User: How does this antibody Fv sit on its target, an acylphosphatase from Alphaproteobacteria?

Target: MTDEVITRHVLISGRVQGVGYRAWCRREAEERGLSGWVRNRQNGDVEAVFSGPPEAVEAIILACRKGPGWARVDDVEIISDGAPIRGPFEMRATR

Starting design: VH: EVQLVESGGGLVQPGGSLKLSCAASGFTFSDSTINWVRQAPGKGLEWVARIHNKLLGYDTYYADSVKDRFTISRDDSKNTAYLQMNNLKTEDTAVYYCARSDYYHSFNFDYWGQGTLVTVSS VL: QTVVTQEPSLTVSPGGTVTLTCGSSTGAVDDGYLANWVQQKPGQAPRGLIGSTNKRLSGTPARFSGSLLGGKAALTLSGVQPEDEAEYYCLLRVNPALVFGGGTKLTVL

The two are predicted to dock like this:
Amino acid sequence: MTDEVITRHVLISGRVQGVGYRAWCRREAEERGLSGWVRNRQNGDVEAVFSGPPEAVEAIILACRKGPGWARVDDVEIISDGAPIRGPFEMRATR
Amino acid sequence: EVQLVESGGGLVQPGGSLKLSCAASGFTFSDSTINWVRQAPGKGLEWVARIHNKLLGYDTYYADSVKDRFTISRDDSKNTAYLQMNNLKTEDTAVYYCARSDYYHSFNFDYWGQGTLVTVSS
Amino acid sequence: QTVVTQEPSLTVSPGGTVTLTCGSSTGAVDDGYLANWVQQKPGQAPRGLIGSTNKRLSGTPARFSGSLLGGKAALTLSGVQPEDEAEYYCLLRVNPALVFGGGTKLTVL
């Protein structure tokens, strides 16, 4: 049994804003027991940070490739790791 | 020691095909994103294609200049990425490099191969 | 058609400081462009120096630093050495494409 926590910072592109992506992402993260946050970027990307057990973090990153039903995801990139994050998964303001 | 070794370059006529290989060692290949980058003689670098790692579903991306003619692929069991080049044009003449990005930074091009020359000429 | 623009050439004295810049036709470059800087010496394969805007990659000397400056990505060399004479390419994520700049030839005189 491992207590390992990983943190991954991702950018998601395509038709991903205005399609319920952030709400979907928060639900998926909460269901997997993940910490972190999600927000829109002004350039049209969705930006997220996922923190938790490696298997759960990897599972939500894979799920991000599909997204909610009206999304068209063109790209998911892991752009950094990070320190563990604790607490509830948050939706943050557009940057 | 991280190494990337390209092979399969050579002389080909316009309209022909070649398949390049990028053999990798010294790291967990399935964790890496692989890119092909080319450099025409006397010119700058041009990104050609990207294939994601296993986690990101092996998704592929292409520069507009090669879309529908080139196919990037990988075989993680052989630690090798490939670039199938079809319907080659003289403007495809270049040294072709492969470069990797690690699991944590799928867009940081930290290691490069030495390149393989492709010449497309009548 | 995204164009990534770099100075064609710059000159610096040994021990001096020089900053190379990288702009995009899409607008101001921010950290979502994930700028990379790549060094290439004559007759050699490219070498990754900086990724993710400001992260020195393995083996990159501390005199190289990456930043965002005035709506562009920037590579600053402080205490330039003769062996830094090379061509420097920036690479930007201009989603979903990756686009290289034309390169800056750095001469050390």

Reply: All structures and outcomes here come from computational predictions of the interface, not from measurements. Numbering is sequential along each chain; binder residues are marked VH or VL, and unmarked residues are the target's.

CDR-H3 lies along a target strand, with VH Tyr104 and VH Ser106 making backbone hydrogen bonds to Ser80 and Ile78. VH Arg50 forms salt bridges with Asp75 and Glu77, while VH Asp59 pairs with Arg65 on the neighbouring helix. Across the sheet, VL Asp30 and VL Asp31 pair with Arg41, and VL Arg93 with Asp45. Each design is compared with the incumbent, the best so far.

User: What does VL G32L do?

Reply: Predicted binding is improved, and this design becomes the incumbent. The CDR-L1 glycine only grazes Leu11 and Arg41, whereas leucine packs against both and Asn43. Filling that space probably outweighs the lost salt bridge from VL Asp30 to Arg41.

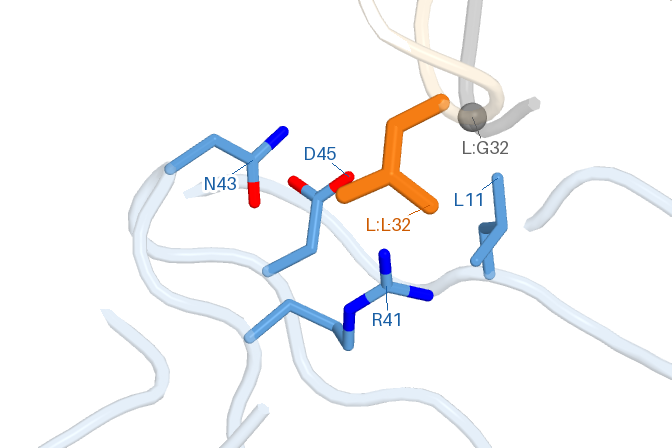
VL G32L, with the old residue gray, the new orange, and target Leu11, Arg41, Asn43 and Asp45 blue. Each close-up shows one of several predicted models, with close polar atoms joined by dashes; the text follows the consensus of the predictions, so the two can differ.

User: And VH L55F with VH Y104I?

Reply: The modelled interface improves, so both are kept. In CDR-H2, VH Phe55 retains leucine's contact with Glu58 but not those with Ile61 and Ile78. VH Ile104 preserves tyrosine's backbone bond and its packing against Arg8 and Asp81, and also rests on Ser80. Neither edit can be credited alone.

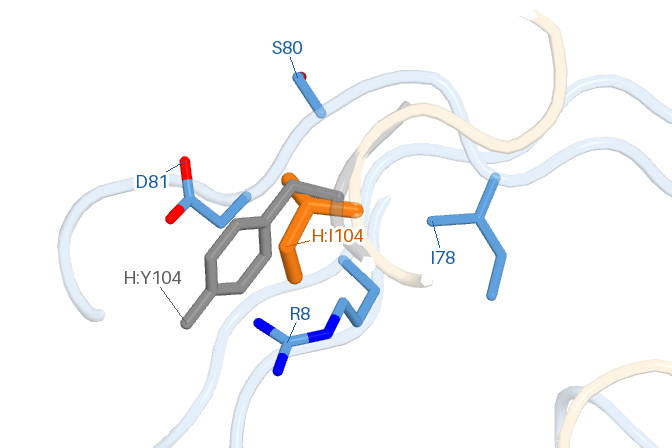
VH Y104I beside target Arg8, Ile78, Ser80 and Asp81.

User: What about VH K54Y?

Reply: It is inferior by the score. The CDR-H2 lysine brushes Leu62, while tyrosine finds no lasting partner. VH His52 gains contacts with Glu77, so the contacts do not readily explain the decline.

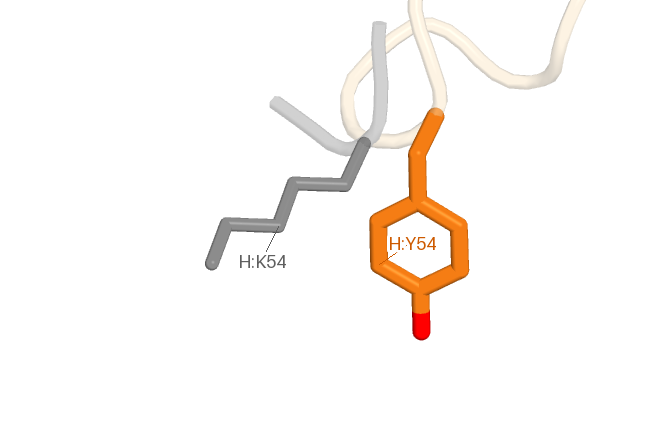
VH K54Y, with no target residue near enough to draw.

User: How does VH R50Y fare?

Reply: Predicted binding is sharply reduced. The CDR-H2 arginine pairs with Asp75 and Glu77, and with tyrosine the binder cannot be placed reliably. That acidic pair probably needs the positive charge.

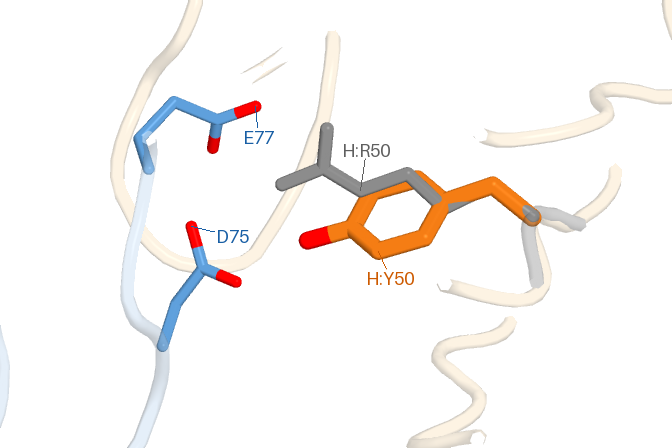
VH R50Y overlaid on the earlier pose, with target Asp75 and Glu77.

User: What happens with VH Y103A and VL L32W?

Reply: The modelled interface deteriorates greatly. VH Tyr103 hydrogen-bonds to Arg8 and packs against it and Ile78; alanine hardly reaches Ile78. VL Trp32 adds His9, Glu47 and Ile79 to leucine's contacts, but VL Asp31 loses its salt bridge to Arg41. The broader packing apparently cannot offset the losses.

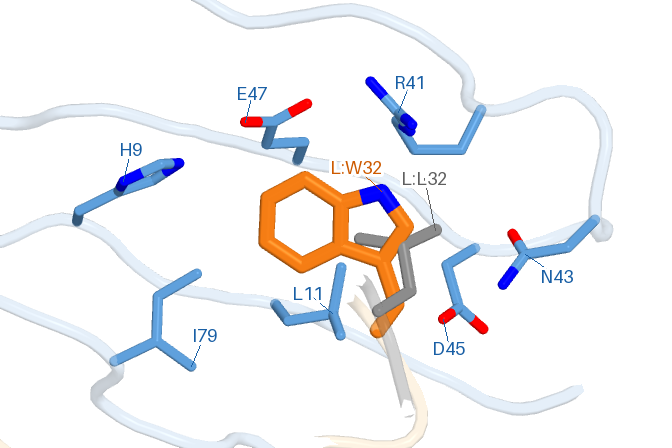
VL L32W among target His9, Leu11, Arg41, Glu47 and Ile79.

User: And VH R50G with VH L56P?

Reply: The pair is predicted to be very damaging, and no dependable pose emerges. Glycine removes arginine's salt bridges. VH Leu56 packs against Val76 and Ile78 while its backbone bonds to Arg65, an arrangement that proline's rigid ring might distort.

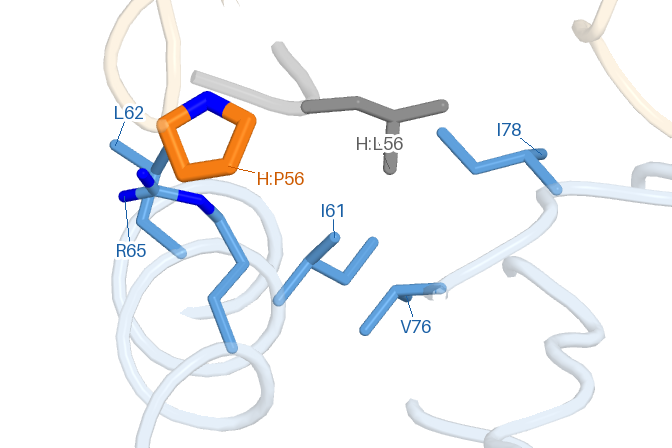
VH L56P overlaid on the earlier pose, near target Arg65, Val76 and Ile78.

User: What of VH R50H plus VH S106V?

Reply: This design is far inferior by the score. Neither new residue holds a steady contact, so arginine's salt bridges go, along with serine's hydrogen bonds to Glu77 and the Ile78 backbone. The binder shifts, and VH Leu56 and framework VH Tyr61 lose their hydrogen bonds too. Histidine is probably too short and too weakly charged, and valine has no hydroxyl.

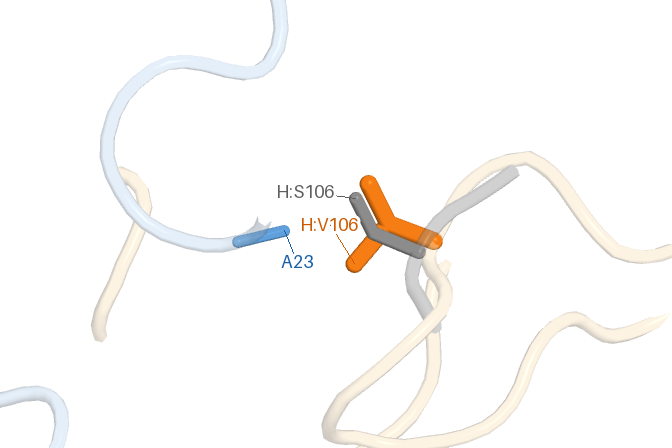
VH S106V near target Ala23, with the old binder overlaid on the new pose.

User: How about VH S106L with VL L32F?

Reply: Predicted binding is greatly reduced, and the placement is uncertain. Leucine puts a greasy branch where serine's hydroxyl bonds to the strand. Phenylalanine may also fit Leu11 and Arg41 less well than VL Leu32, but the effects cannot be separated.

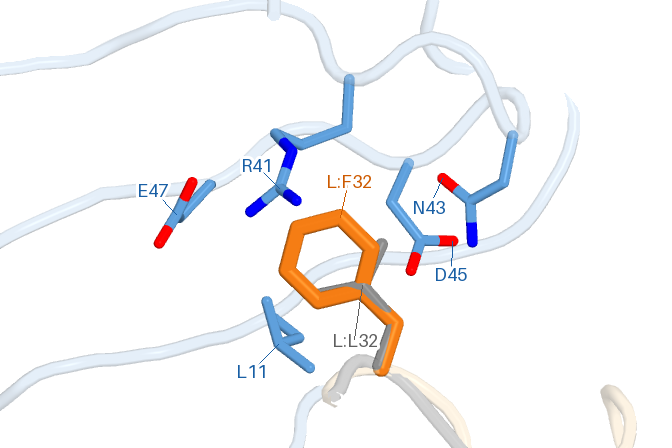
VL L32F overlaid on the earlier pose, near target Leu11, Arg41 and Asn43.

User: What do VH I104Y and VH H105V do?

Reply: The modelled interface deteriorates. The restored tyrosine only skims Asp81, lacking isoleucine's packing and backbone bond to Ser80, while valine, like histidine, touches the strand lightly. VL Arg93 loses Leu11 and VL Asn95 loses Asp45, suggesting a disturbance beyond CDR-H3.

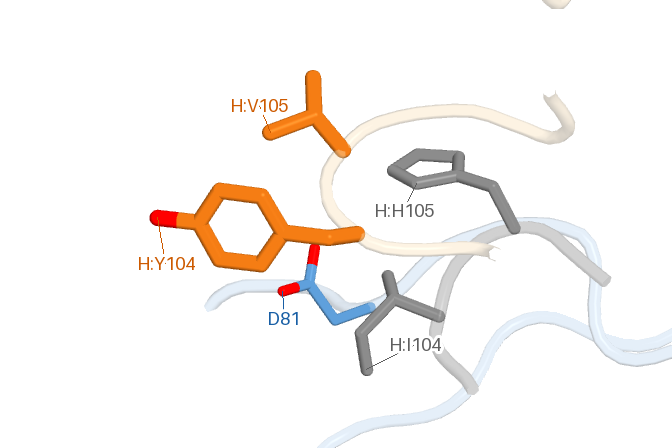
VH I104Y and VH H105V near target Asp81, with the old binder overlaid on the new pose.

User: And VH F55L with VH S106I?

Reply: Together they are predicted to be highly damaging, leaving no trustworthy pose. Leucine at VH 55 reaches Glu58 in the starting design, as phenylalanine does now, so suspicion falls more on replacing the small, hydrogen-bonding serine with bulky isoleucine.

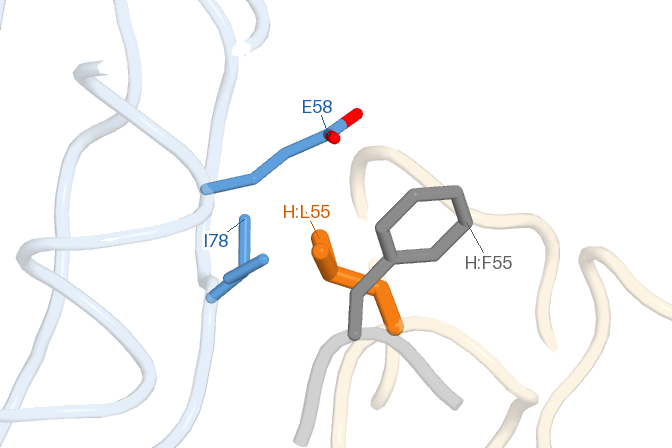
VH F55L beside target Glu58 and Ile78.

User: What about VH G57K and VH D59L?

Reply: Predicted binding is reduced. In CDR-H2, lysine packs against Leu62, which glycine scarcely meets, while leucine trades aspartate's salt bridge with Arg65 for packing against Arg65 and Asp75. VH Tyr61 loses its hydrogen bonds to Asp74 and Asp75. This charged patch seems to prefer polar partners.

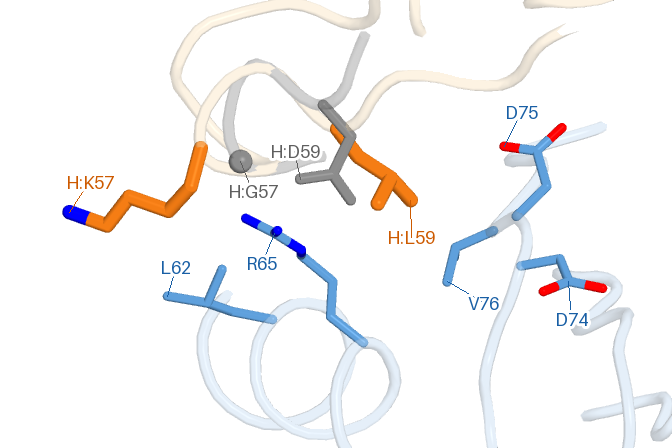
VH G57K and VH D59L with target Leu62, Arg65, Asp74 and Asp75.

User: How do VH L56Y and VH H105A fare?

Reply: They are much inferior by the score, and the binder's position is unresolved. Tyrosine may be too large for leucine's place against Val76 and Ile78. Alanine replaces a histidine with only faint strand contacts, though it could also contribute.

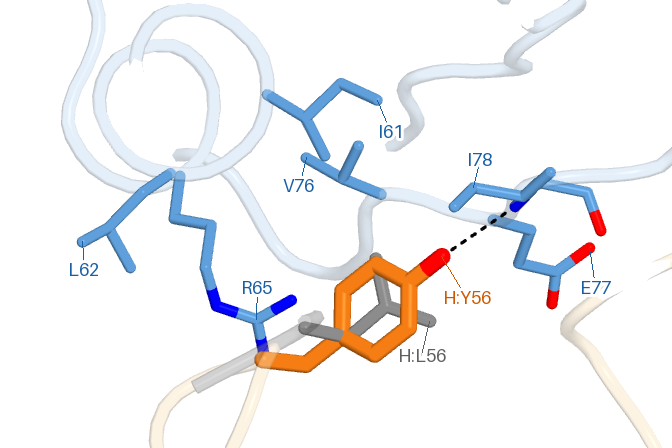
VH L56Y among target Ile61, Leu62, Arg65, Val76 and Ile78.

User: What follows from VH F107L with VL L34F?

Reply: Predicted binding is essentially unchanged, so the incumbent stays. Leucine in CDR-H3 packs against Glu77 as phenylalanine does, and VL Phe34 adds Leu11 to the existing Ile79 contact. VH His52 gains a hydrogen bond to the Val76 backbone as VH Leu56 loses its bond to Arg65, perhaps an even trade.

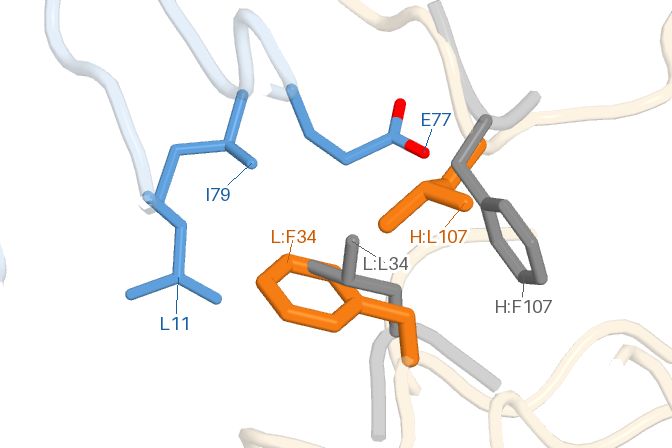
VH F107L and VL L34F with target Leu11, Glu77 and Ile79.

User: And VH F55H with VH L56W?

Reply: The modelled interface deteriorates severely, with no credible pose to inspect. Histidine puts a more polar ring at the Glu58 contact, and tryptophan may overcrowd leucine's site between helix and strand.

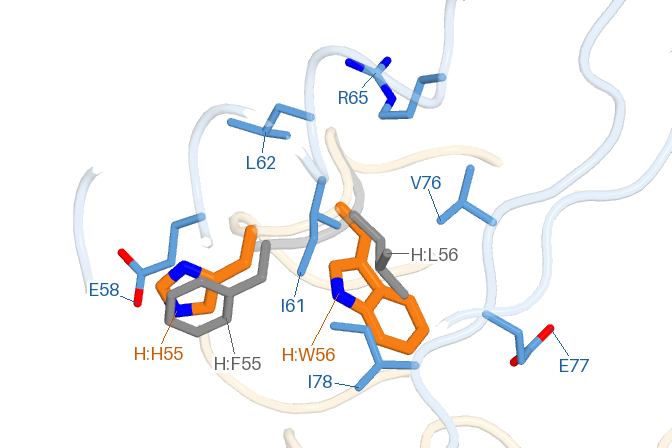
VH F55H and VH L56W overlaid on the earlier pose, near target Glu58, Arg65, Val76 and Ile78.

User: What does VH Y103D do?

Reply: It is predicted to be strongly damaging, and the binding geometry becomes uncertain. Aspartate could in principle pair with Arg8, but charge appears to be no substitute for tyrosine's ring lying against Arg8 and Ile78.

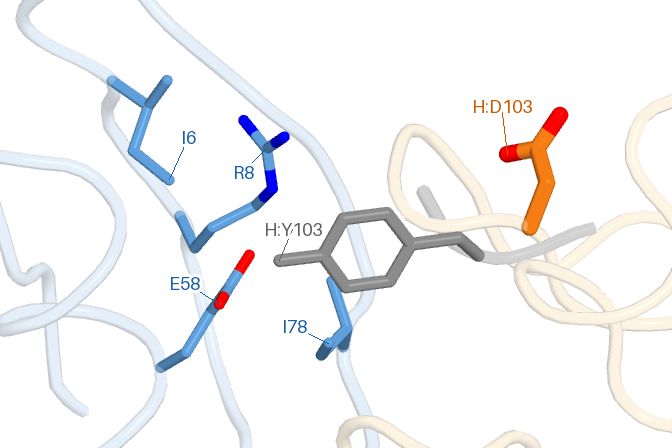
VH Y103D with target Ile6, Arg8, Glu58 and Ile78.

User: How about VH G57F plus VH Y103R?

Reply: Predicted binding is steeply reduced, without a reliable pose. Arginine removes the ring and may repel Arg8. Phenylalanine could also strain CDR-H2 where glycine passes Leu62 and Arg65.

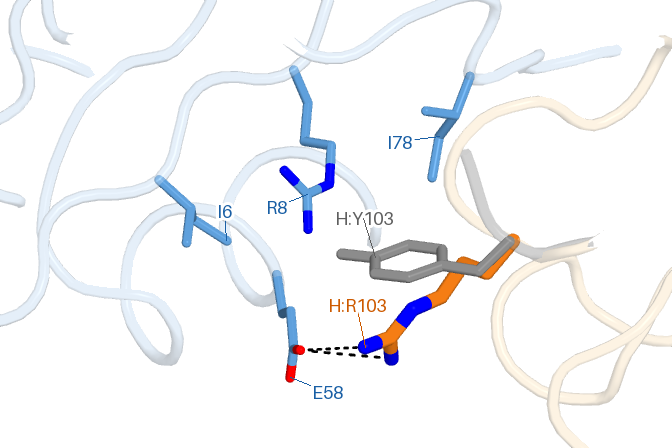
VH Y103R with target Ile6, Arg8, Glu58 and Ile78.

User: What about VH H105L?

Reply: By the score, it is far inferior. Histidine lightly touches Ile78, Ile79 and Ser80, whereas leucine packs against Ser80. These contacts do not explain so large a drop.

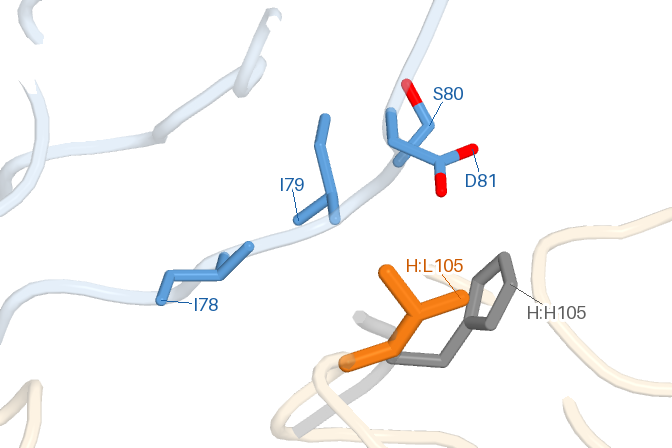
VH H105L along target Ile78, Ile79, Ser80 and Asp81.

User: And VH H105R with VL N95S?

Reply: The pair is predicted to be advantageous and joins the incumbent. VH Arg105 replaces histidine's glancing contacts with a backbone hydrogen bond to Asp81. In CDR-L3, serine hydrogen-bonds to Ser13, where asparagine packs against Ser13 and bonds to Asp45. VH Ile104 loses its packing, but VH Tyr103 gains Ile79, Ser80 and a backbone bond with Asp81. CDR-H3 seems to resettle along the strand, though either edit could drive the gain.

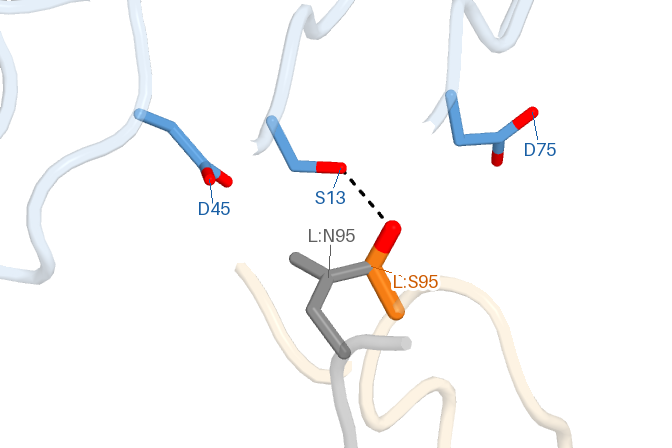
VL N95S with target Ser13, Asp45 and Asp75.

User: Which design is best overall?

Reply: It carries VH L55F, Y104I and H105R with VL G32L and N95S. Its predicted binding is greatly improved over the start, and its interface is modelled with confidence.

Final design: VH: EVQLVESGGGLVQPGGSLKLSCAASGFTFSDSTINWVRQAPGKGLEWVARIHNKFLGYDTYYADSVKDRFTISRDDSKNTAYLQMNNLKTEDTAVYYCARSDYIRSFNFDYWGQGTLVTVSS VL: QTVVTQEPSLTVSPGGTVTLTCGSSTGAVDDLYLANWVQQKPGQAPRGLIGSTNKRLSGTPARFSGSLLGGKAALTLSGVQPEDEAEYYCLLRVSPALVFGGGTKLTVL

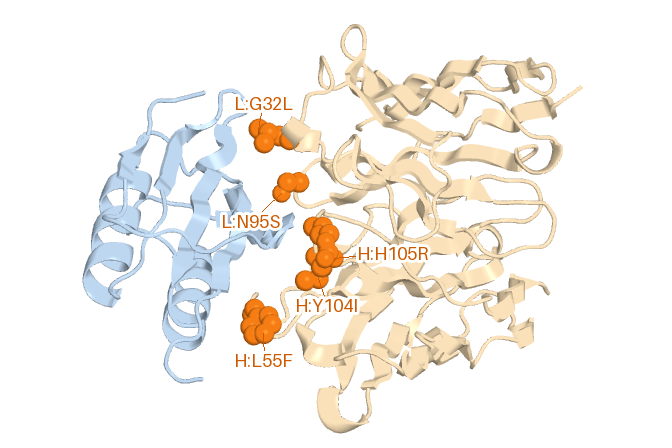
The final complex, with the target pale blue, the binder pale orange and the changed side chains as orange spheres.

User: What does this target want from a binder?

Reply: The predictions favor matched charges: VH Arg50 against Asp75 and Glu77, VH Asp59 against Arg65, VL Asp31 against Arg41, and VL Arg93 against Asp45. VH His52 and VH Tyr61 add hydrogen bonds to Asp75, and small, polar VL Ser95 bonds to Ser13.

They also favor backbone pairing along the strand from Ile78 to Asp81, with an aromatic VH Tyr103 over Arg8 and, in the best combination, arginine at VH 105. Medium-sized hydrophobic side chains suit VH 56, against Val76 and Ile78, and VL 32, against Leu11. Exchanging phenylalanine and leucine between VH 107 and VL 34 is predicted to be tolerated.

Single edits argue against tyrosine at VH 50 or 54, aspartate at VH 103 and leucine at VH 105. Paired edits suggest, less firmly, avoiding aromatics at VH 56 and VL 32, and keeping VH 106 small and polar, although that serine is not among the final design's main contacts.